Shaping a nanobody against a DUF385 domain-containing protein

The surface this nanobody covers is a patchwork of helices and loops, mixing hydrophobic side chains with acidic and basic ones. It belongs to a DUF385 domain-containing protein from a Candidatus Lokiarchaeota archaeon. All structures and binding effects here are computed and would need confirming by experiment.

Target sequence: MEKKRRTPLEYRRYEDEIIIFAARGENATWVKNMRAYPKDVEATIGFHTFKPRIEFISEVGQKLKIIKWYIATYAKAARMLFGWDLENDDLETSNFEKLVNLLTMVLLHED

Starting nanobody: QVQLVESGGGPVEAGGSLRLSCAASGRTSSIAYLAWFRQAPGKEREFLSVLTWKDGTTSIADSVKGRFTMSRDPAKITVYLQMNGLKPEDTAVYYCAARAKGQVGMPELAEFYDDWGQGTQVTVSS

Co-folded model of the target and the binder:
Amino acid sequence: MEKKRRTPLEYRRYEDEIIIFAARGENATWVKNMRAYPKDVEATIGFHTFKPRIEFISEVGQKLKIIKWYIATYAKAARMLFGWDLENDDLETSNFEKLVNLLTMVLLHED
Amino acid sequence: QVQLVESGGGPVEAGGSLRLSCAASGRTSSIAYLAWFRQAPGKEREFLSVLTWKDGTTSIADSVKGRFTMSRDPAKITVYLQMNGLKPEDTAVYYCAARAKGQVGMPELAEFYDDWGQGTQVTVSS
């Protein structure tokens, strides 16, 4: 029998794909489990359960584009996820270098 | 940069309380966040709490929620960690850390803090 773990995660739709983020980066237990057993992953959204194809986003430019999209679209959630400060941070002048390198991003593709 | 000096550590019996202080000096106008971490012998550094300097909003790690509280004195550029119900497993070196404005990053990761204090030892005896 397979051992199962359930982790409630906040998701977004980026270009019609399901995307999830790890606030603890690669140290998150669900990230480690997903990397170790990607074919055993099931996702449930509302009443819909499916086995996604897992894609970890590693390209720096793509990660930065997604971060800036997230901030522009979900500013309050960006404060909670990566400390975006609406008053003091700026998409053009703030330093994203460490965030891009350490934030884990996963696309969950449906059939 | 910013100099941080922790104080208030020491020996304490289980069930006791301590209040740690972290005084900031230097380029303190650059501070966006101040945080507490701890490191027990042979273990990795553990996030405890973060305070957003501008508005005093705090967040606390689940492992110590209900026992530890972070606060500030804006006149002194000082933050505090009130620790109640101390247990032997709370024995560690406690560190204060600061993160500057303009850096976007996950608040619970030590990698996003550039300035660190020397640490203060807390030893909880049973």
């Amino acid at each position: 029998m397979e051992k199962k773990r359930r982790t409630p995660l906040e998701y977004r739709r980026y270009e019609d794909e399901i995307i999830i983020f790890a606030a603890r980066g690669e140290n998150a237990t669900w990230v480690k489990n997903m990397r170790a057993y990607p074919k055993d992953v099931e996702a449930t959204i509302g009443f819909h359960t499916f086995k996604p194809r897992i894609e970890f986003i590693s390209e720096v430019g793509q990660k930065l584009k997604i971060i800036k999209w997230y901030i522009a679209t979900y500013a309050k959630a960006a404060r909670m996820l990566f400390g975006w400060d609406l008053e003091n941070d700026d998409l053009e002048t703030s330093n994203f270098e460490k965030l891009v390198n350490l934030l884990t991003m996963v696309l969950l593709h449906e059939d | 940069q910013v100099q941080l000096v922790e104080s208030g550590g020491g020996p304490v019996e289980a069930g006791g309380s301590l209040r740690l202080s972290c005084a900031a000096s230097g380029r303190t106008s650059s501070i966006a966040y101040l945080a507490w971490f701890r490191q027990a012998p042979g273990k990795e550094r553990e996030f405890l709490s973060v305070l957003t300097w501008k508005d005093g909003t705090t967040s606390i790690a689940d492992s110590v929620k209900g026992r530890f509280t972070m606060s500030r004195d804006p006149a002194k550029i000082t933050v505090y960690l009130q620790m109640n119900g101390l247990k032997p497993e709370d024995t560690a070196v406690y560190y204060c850390a600061a993160r500057a404005k303009g850096q976007v990053g996950m608040p619970e990761l030590a990698e996003f803090y550039d300035d660190w204090g020397q640490g203060t030892q807390v030893t909880v005896s049973s």

Residues are numbered sequentially along each chain, not by an antibody scheme. Of the nanobody's three binding loops, CDR3 makes most of the starting contacts, reaching the target's F82, W84, F96, K98, L99 and L102. Substitutions are always in the nanobody, and each variant is built from and compared with the best design so far.

1. What do K54F in CDR2 and G102Q, V104H and G105L in CDR3 do? K54 forms a salt bridge with target E87, G102 and G105 hydrogen-bond to the target's backbone, and V104 nestles among its F82, W84, F96 and L99. Predicted affinity decreases sharply, and no reliable pose emerges. Lost charge pairing or crowding at the loop tip could be responsible.

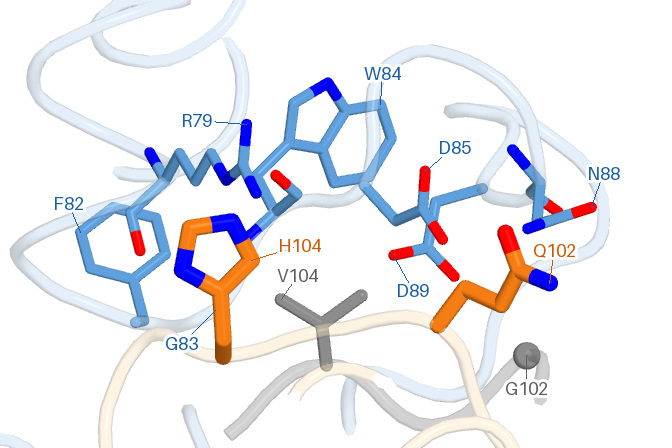
V104H and G102Q overlaid on the earlier pose near target F82, W84 and D89, with old side chains gray, new ones orange and target residues blue. Each close-up shows one of several predicted models, with close polar atoms joined by dashes; the description keeps to bonds found in a majority of the models.

2. How do Q103H and P107I fare in CDR3? Q103 grazes target D89, N95 and K98, while P107 brushes L81, F82 and G83. The calculation disfavors the pair. H103 only skims target G83, and I107 gains a backbone hydrogen bond with target L81. That gain does not explain the result, though losing proline may loosen the loop.

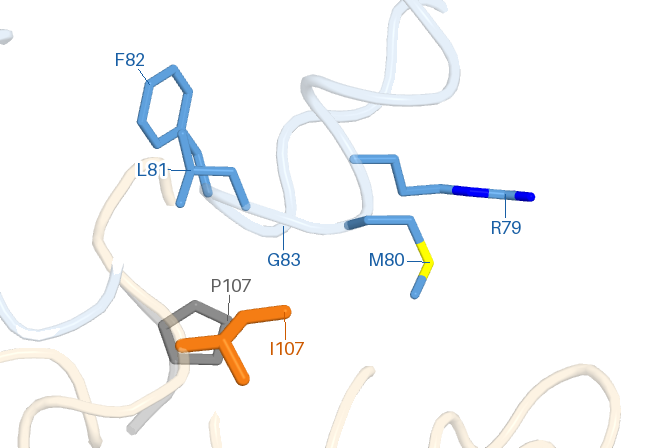
P107I beside target L81, F82 and G83.

3. What if CDR3 takes G105Y and F112W? G105 bonds to the backbone of target F82, and F112 rests on target K98, L99 and L102. The variant is strongly disfavored by the calculation, which cannot place it with confidence. Both substitutions add bulk, possibly more than the site can hold.

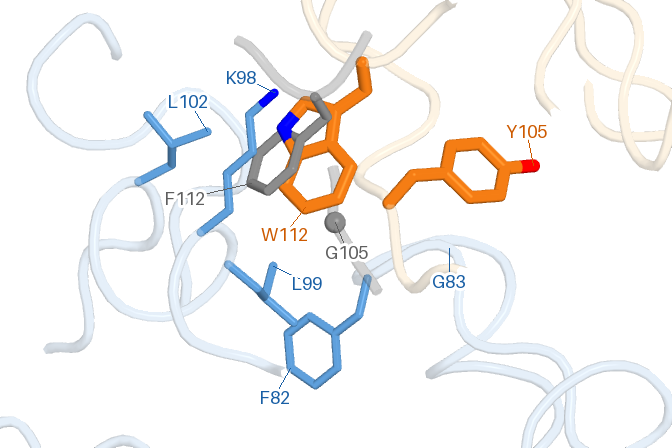
F112W and G105Y near target F82, K98, L99 and L102.

4. What comes of combining Y33N in CDR1 with K54N, V104Y and E111Q? Y33 hydrogen-bonds to target G83, K54 pairs with E87, V104 sits in the hydrophobic patch, and CDR3's E111 contacts K98 and L102. There is a large decrease in predicted affinity, with no dependable pose. Tyrosine may be too big for valine's place, but no substitution can be singled out.

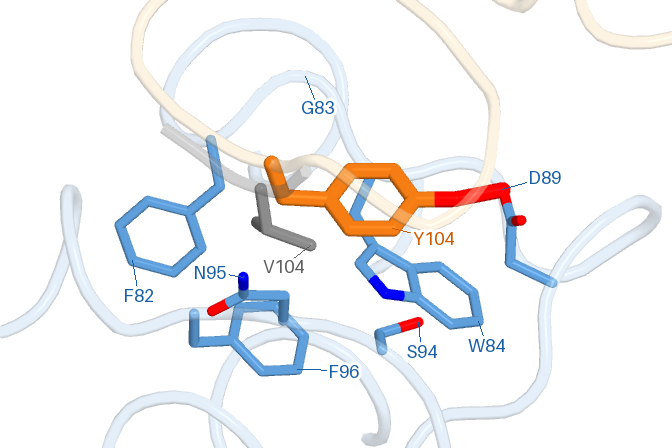
V104Y among target F82, W84, D89 and F96.

5. How do T52R and D55L in CDR2 work alongside R99Q and M106L in CDR3? T52 grazes target R79, D55 forms a salt bridge with it, R99 brushes G83, and M106 lies against A23, F82, L102 and L103. Predicted affinity increases, and all four are carried forward. R52, L55 and Q99 touch the target only lightly, while L106 packs against its A23, L99, L102 and L103. Nanobody L109 also reaches target L102 as F112 loses contact there. Rearranged hydrophobic packing may outweigh the lost salt bridge, though the credit belongs to the set.

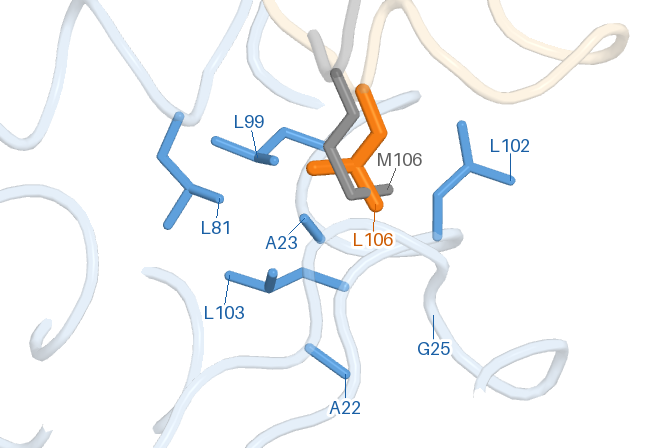
M106L near target A23, L99, L102 and L103.

6. What happens with Q103T and G105N? Q103 now packs against target N95 and hydrogen-bonds to it, while G105 skims L81, F82 and L99. The calculation strongly disfavors this variant and settles on no trustworthy pose. Threonine may be too short to reach that partner, and asparagine may crowd the turn.

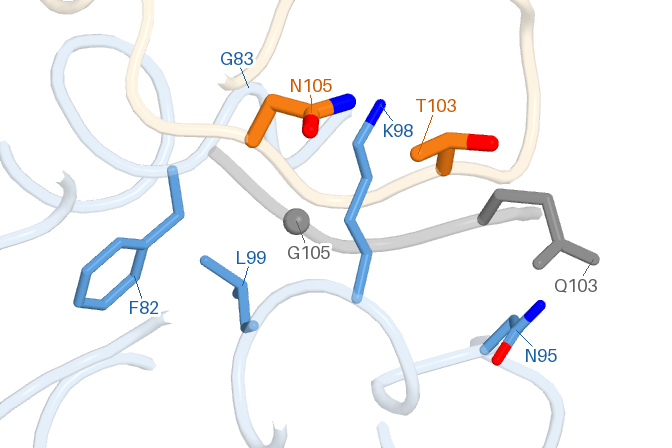
G105N and Q103T near target F82, N95 and K98.

7. And G105I alone? The glycine makes only glancing contact with target L81, F82 and L99. Predicted affinity decreases steeply, leaving the binding position uncertain. Even with hydrophobic neighbors, this spot probably needs glycine's small size or its unusual backbone freedom.

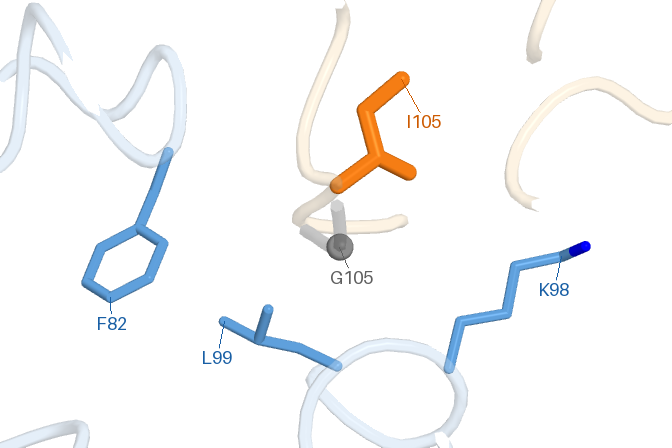
G105I beside target F82, K98 and L99.

8. What does R52Y do in CDR2? The arginine just brushes target R79 and M80. Predicted affinity is essentially unchanged, so R52 stays. The tyrosine packs against target R79 and D85 and hydrogen-bonds to D85, yet these added contacts bring no clear computed benefit.

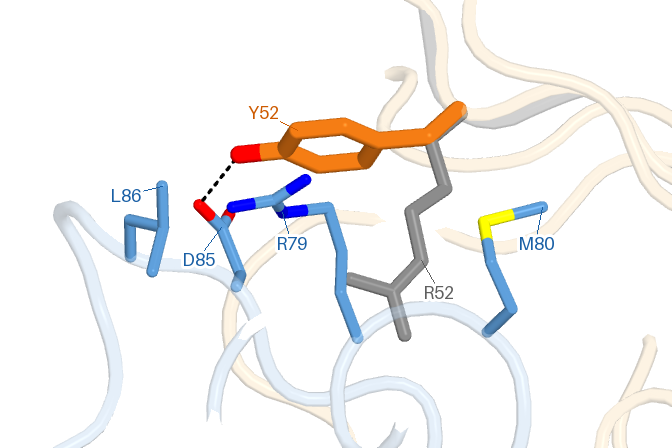
R52Y near target R79 and D85, with the old nanobody overlaid on the new pose.

9. What is the effect of Y113M, late in CDR3? Y113 has no lasting contact with the target. Predicted affinity increases greatly, and the substitution is kept. The nanobody shifts, and the M113 backbone hydrogen-bonds to target K98. R52 forms salt bridges with target D85 and E87, and Y33 bonds to D85, while V104 lets go of target L99. The benefit is probably indirect: a more flexible side chain may let CDR3 reseat itself.

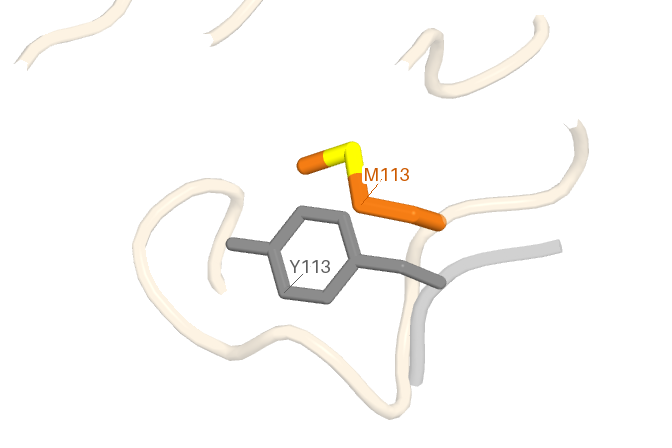
Y113M, with no target residue close enough to be drawn.

10. How does L106Y compare? In the shifted pose, L106 packs against target L81, F82 and G83. The variant is heavily disfavored by the calculation. Tyrosine keeps those contacts, extends to target L99 and L102, and hydrogen-bonds to the L81 backbone. However, G105 loses its bond to target F82, Q103 leaves K98 and L109 leaves R24, suggesting that the ring displaces the rest of the loop.

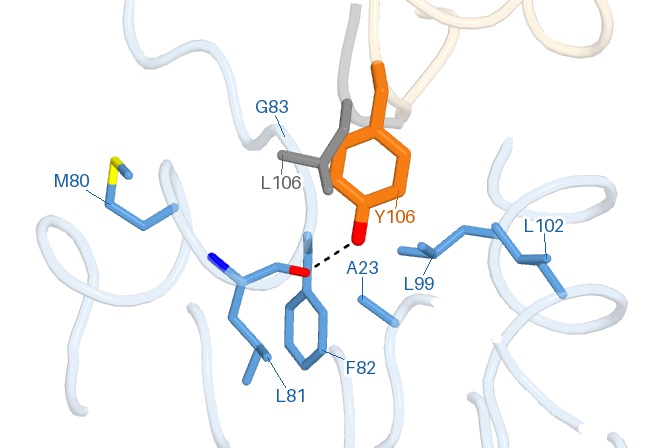
L106Y among target L81, F82, L99 and L102.

11. What about Q103L with L106I? Q103 leans on target K98, and L106 on L81, F82 and G83. Predicted affinity decreases markedly, and the complex cannot be modelled with confidence. Isoleucine branches closer to the backbone than leucine and may strain the loop, but losing the polar glutamine could matter as much.

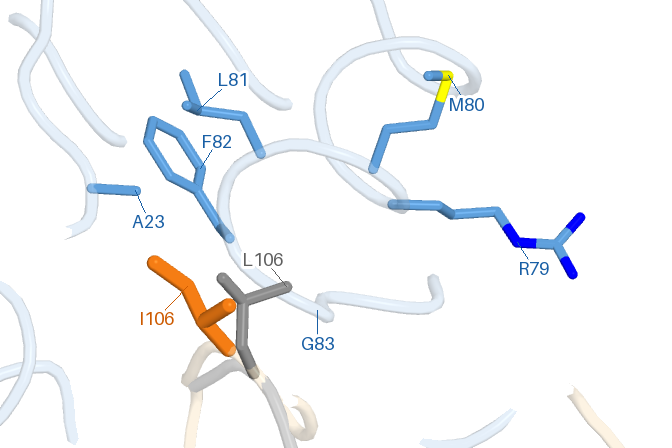
L106I near target L81, F82 and G83.

12. Where do Y33N and E111L lead? Y33 hydrogen-bonds to target D85, and the E111 backbone to target K98. The calculation favors the pair, and both join the best design so far. N33 makes no steady contact, while L111 keeps the backbone bond and packs against target K98 and L102. Leucine plausibly suits the lysine's hydrocarbon stem and the neighboring leucine, although neither substitution is tested alone. The gain comes despite R52 leaving target E87 for the like-charged R79, and G105 losing its bond to target F82.

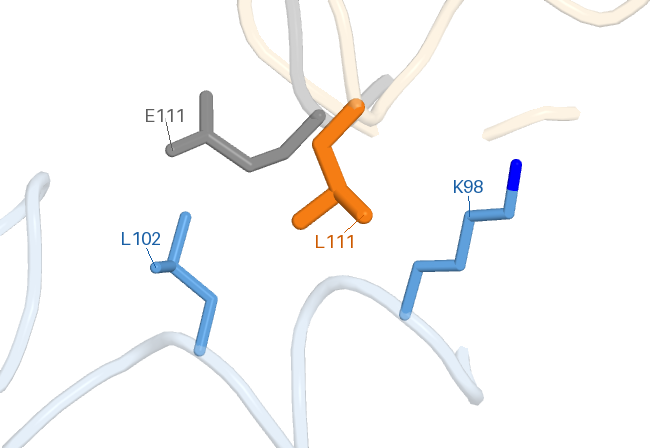
E111L beside target K98 and L102.

13. What does F112W do by itself? F112 is again seated on target K98, L99 and L102. A large decrease in predicted affinity follows, and no convincing pose is found. The space seems to fit a phenyl ring better than the broader indole.

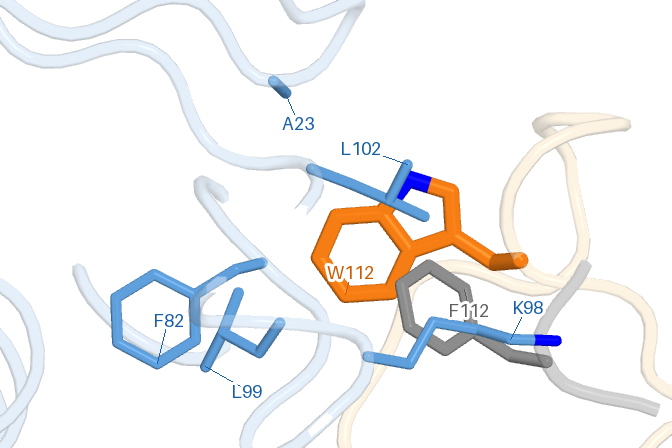
F112W near target K98, L99 and L102.

14. How does the design respond to A32G in CDR1 plus E108Y, L109P and L111E in CDR3? A32 grazes target D85 and N88, E108 brushes R24, L109 packs against R24, and L111 covers K98 and L102. The calculation strongly disfavors the combination and leaves its placement unresolved. Removing both leucines may strip away useful packing, and proline could distort the loop.

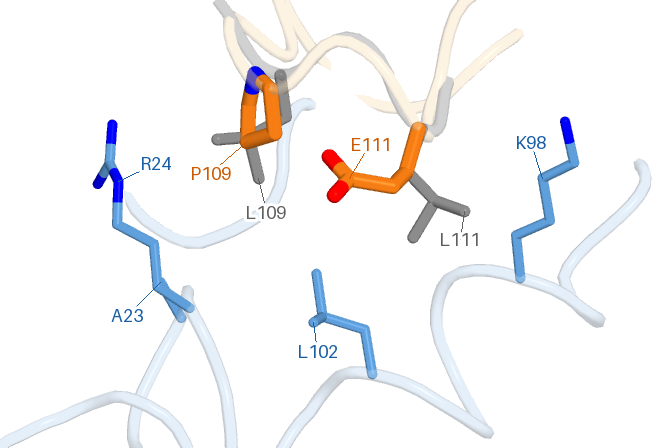
L111E and L109P overlaid on the earlier pose near target R24, K98 and L102.

15. What follows from A32L and G105A? A32 lies lightly against target D85 and N88, and G105 against F82 and G83. Predicted affinity decreases sharply, without a credible pose. Even a methyl group may be too much at position 105, though leucine beside polar target residues could also contribute.

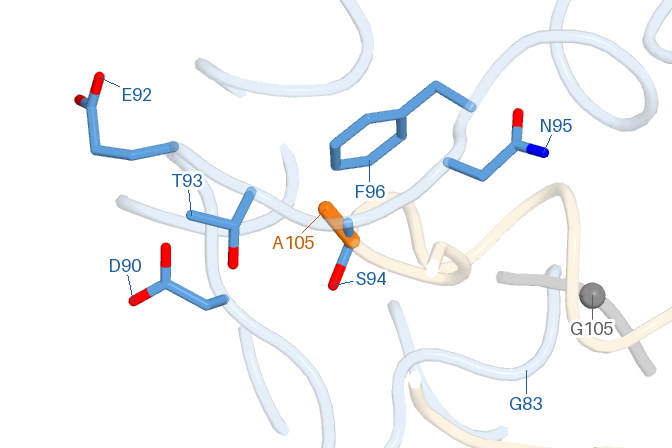
G105A overlaid on the earlier pose near target G83, S94, N95 and F96.

16. What if V104I accompanies F112W? V104 packs against target W84, D89 and F96 and shares a backbone hydrogen bond with N95, while F112 rests on K98, L99 and L102. This pair is strongly disfavored by the calculation. I104 still reaches target W84 and F96 but loses the N95 bond, and W112 keeps the phenylalanine's partners. K54 parts from target E87, K101 from N88 and G102 from D89. The extra bulk may pry the nanobody from that acidic loop.

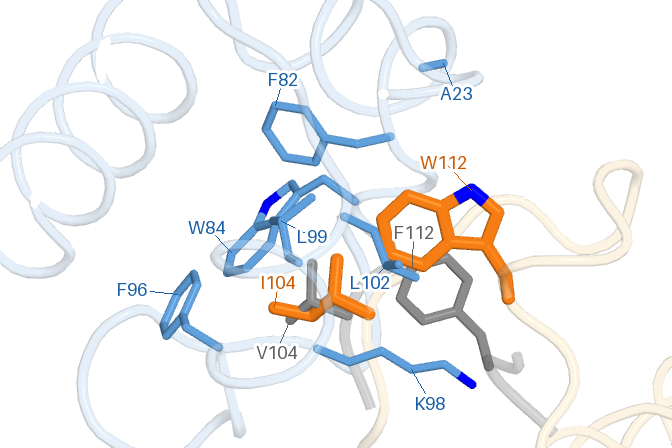
V104I and F112W near target W84, F96, K98 and L102.

17. How do Q103R and V104P play out? Q103 skims target D89, N95 and K98, and V104 holds its packing and its backbone bond to N95. Predicted affinity decreases. Proline keeps the packing but, lacking an amide hydrogen, cannot donate a backbone bond, and the link to target N95 disappears. R103 sits near the like-charged target K98, which L111 no longer packs against. These costs apparently exceed the gains, a D114 salt bridge with target K98 and a restored G105 bond to target F82.

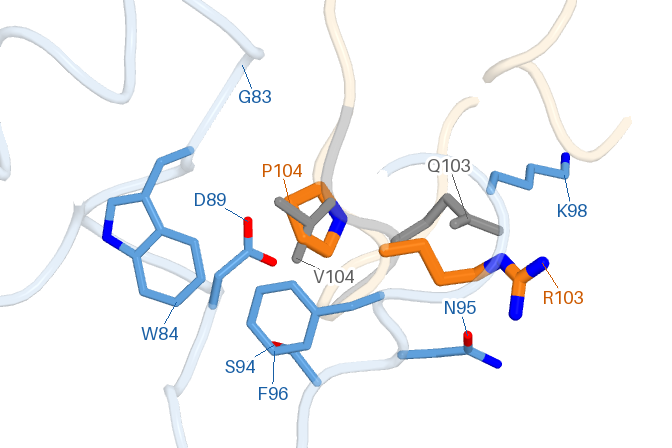
V104P and Q103R near target W84, N95, F96 and K98.

18. What results from R52N, K54Y, G105N and L106Y together? R52 lies near target R79, K54 pairs with E87, G105 brushes F82 and G83, and L106 packs against both. Predicted affinity decreases greatly, and no pose can be trusted. Any relief from charge repulsion is probably swamped by losing the lysine and enlarging the loop tip.

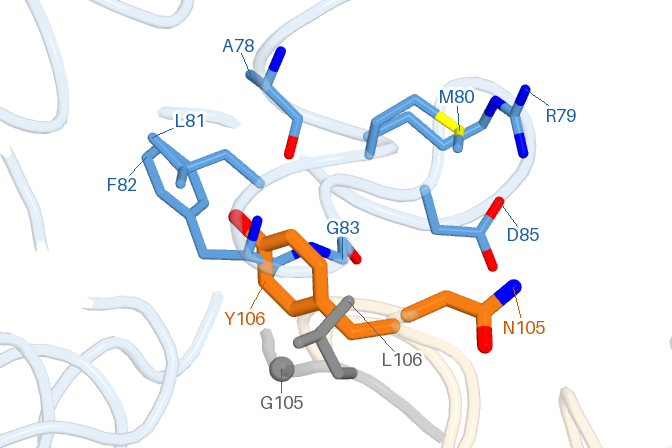
L106Y and G105N overlaid on the earlier pose near target L81, F82 and G83.

The best design overall is variant 12, which carries Y33N, T52R, D55L, R99Q, M106L, E111L and Y113M. Its predicted affinity is far above the starting nanobody's, and its interface is modelled with confidence.

Final nanobody: QVQLVESGGGPVEAGGSLRLSCAASGRTSSIANLAWFRQAPGKEREFLSVLRWKLGTTSIADSVKGRFTMSRDPAKITVYLQMNGLKPEDTAVYYCAAQAKGQVGLPELALFMDDWGQGTQVTVSS

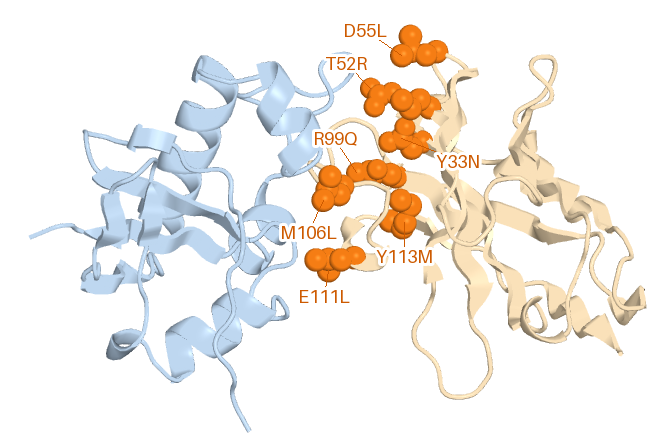
The final complex, with the target pale blue, the nanobody pale orange and side chains that differ from the start as orange spheres.

So what does this target want from a binder? The predictions favor a CDR3 with compact hydrophobic side chains and a well-placed backbone. V104 fits against the target's W84 and F96, and both it and G102 bond to the backbone of target N95. L106 covers target F82 and G83, L109 meets R24, and L111 and F112 share the helix face around K98 and L102. At the edge, K54 supplies a positive charge for target E87. Methionine is favored over tyrosine at position 113, apparently through its effect on the pose.

The predictions argue against added bulk in the core, particularly isoleucine at 105, tyrosine at 106 and tryptophan at 112, each disfavored on its own. Every variant that replaces G105, V104 or K54 is also disfavored, though mostly with other substitutions present. Extra contacts at one residue are best judged by what the rest of the loop gives up to make them.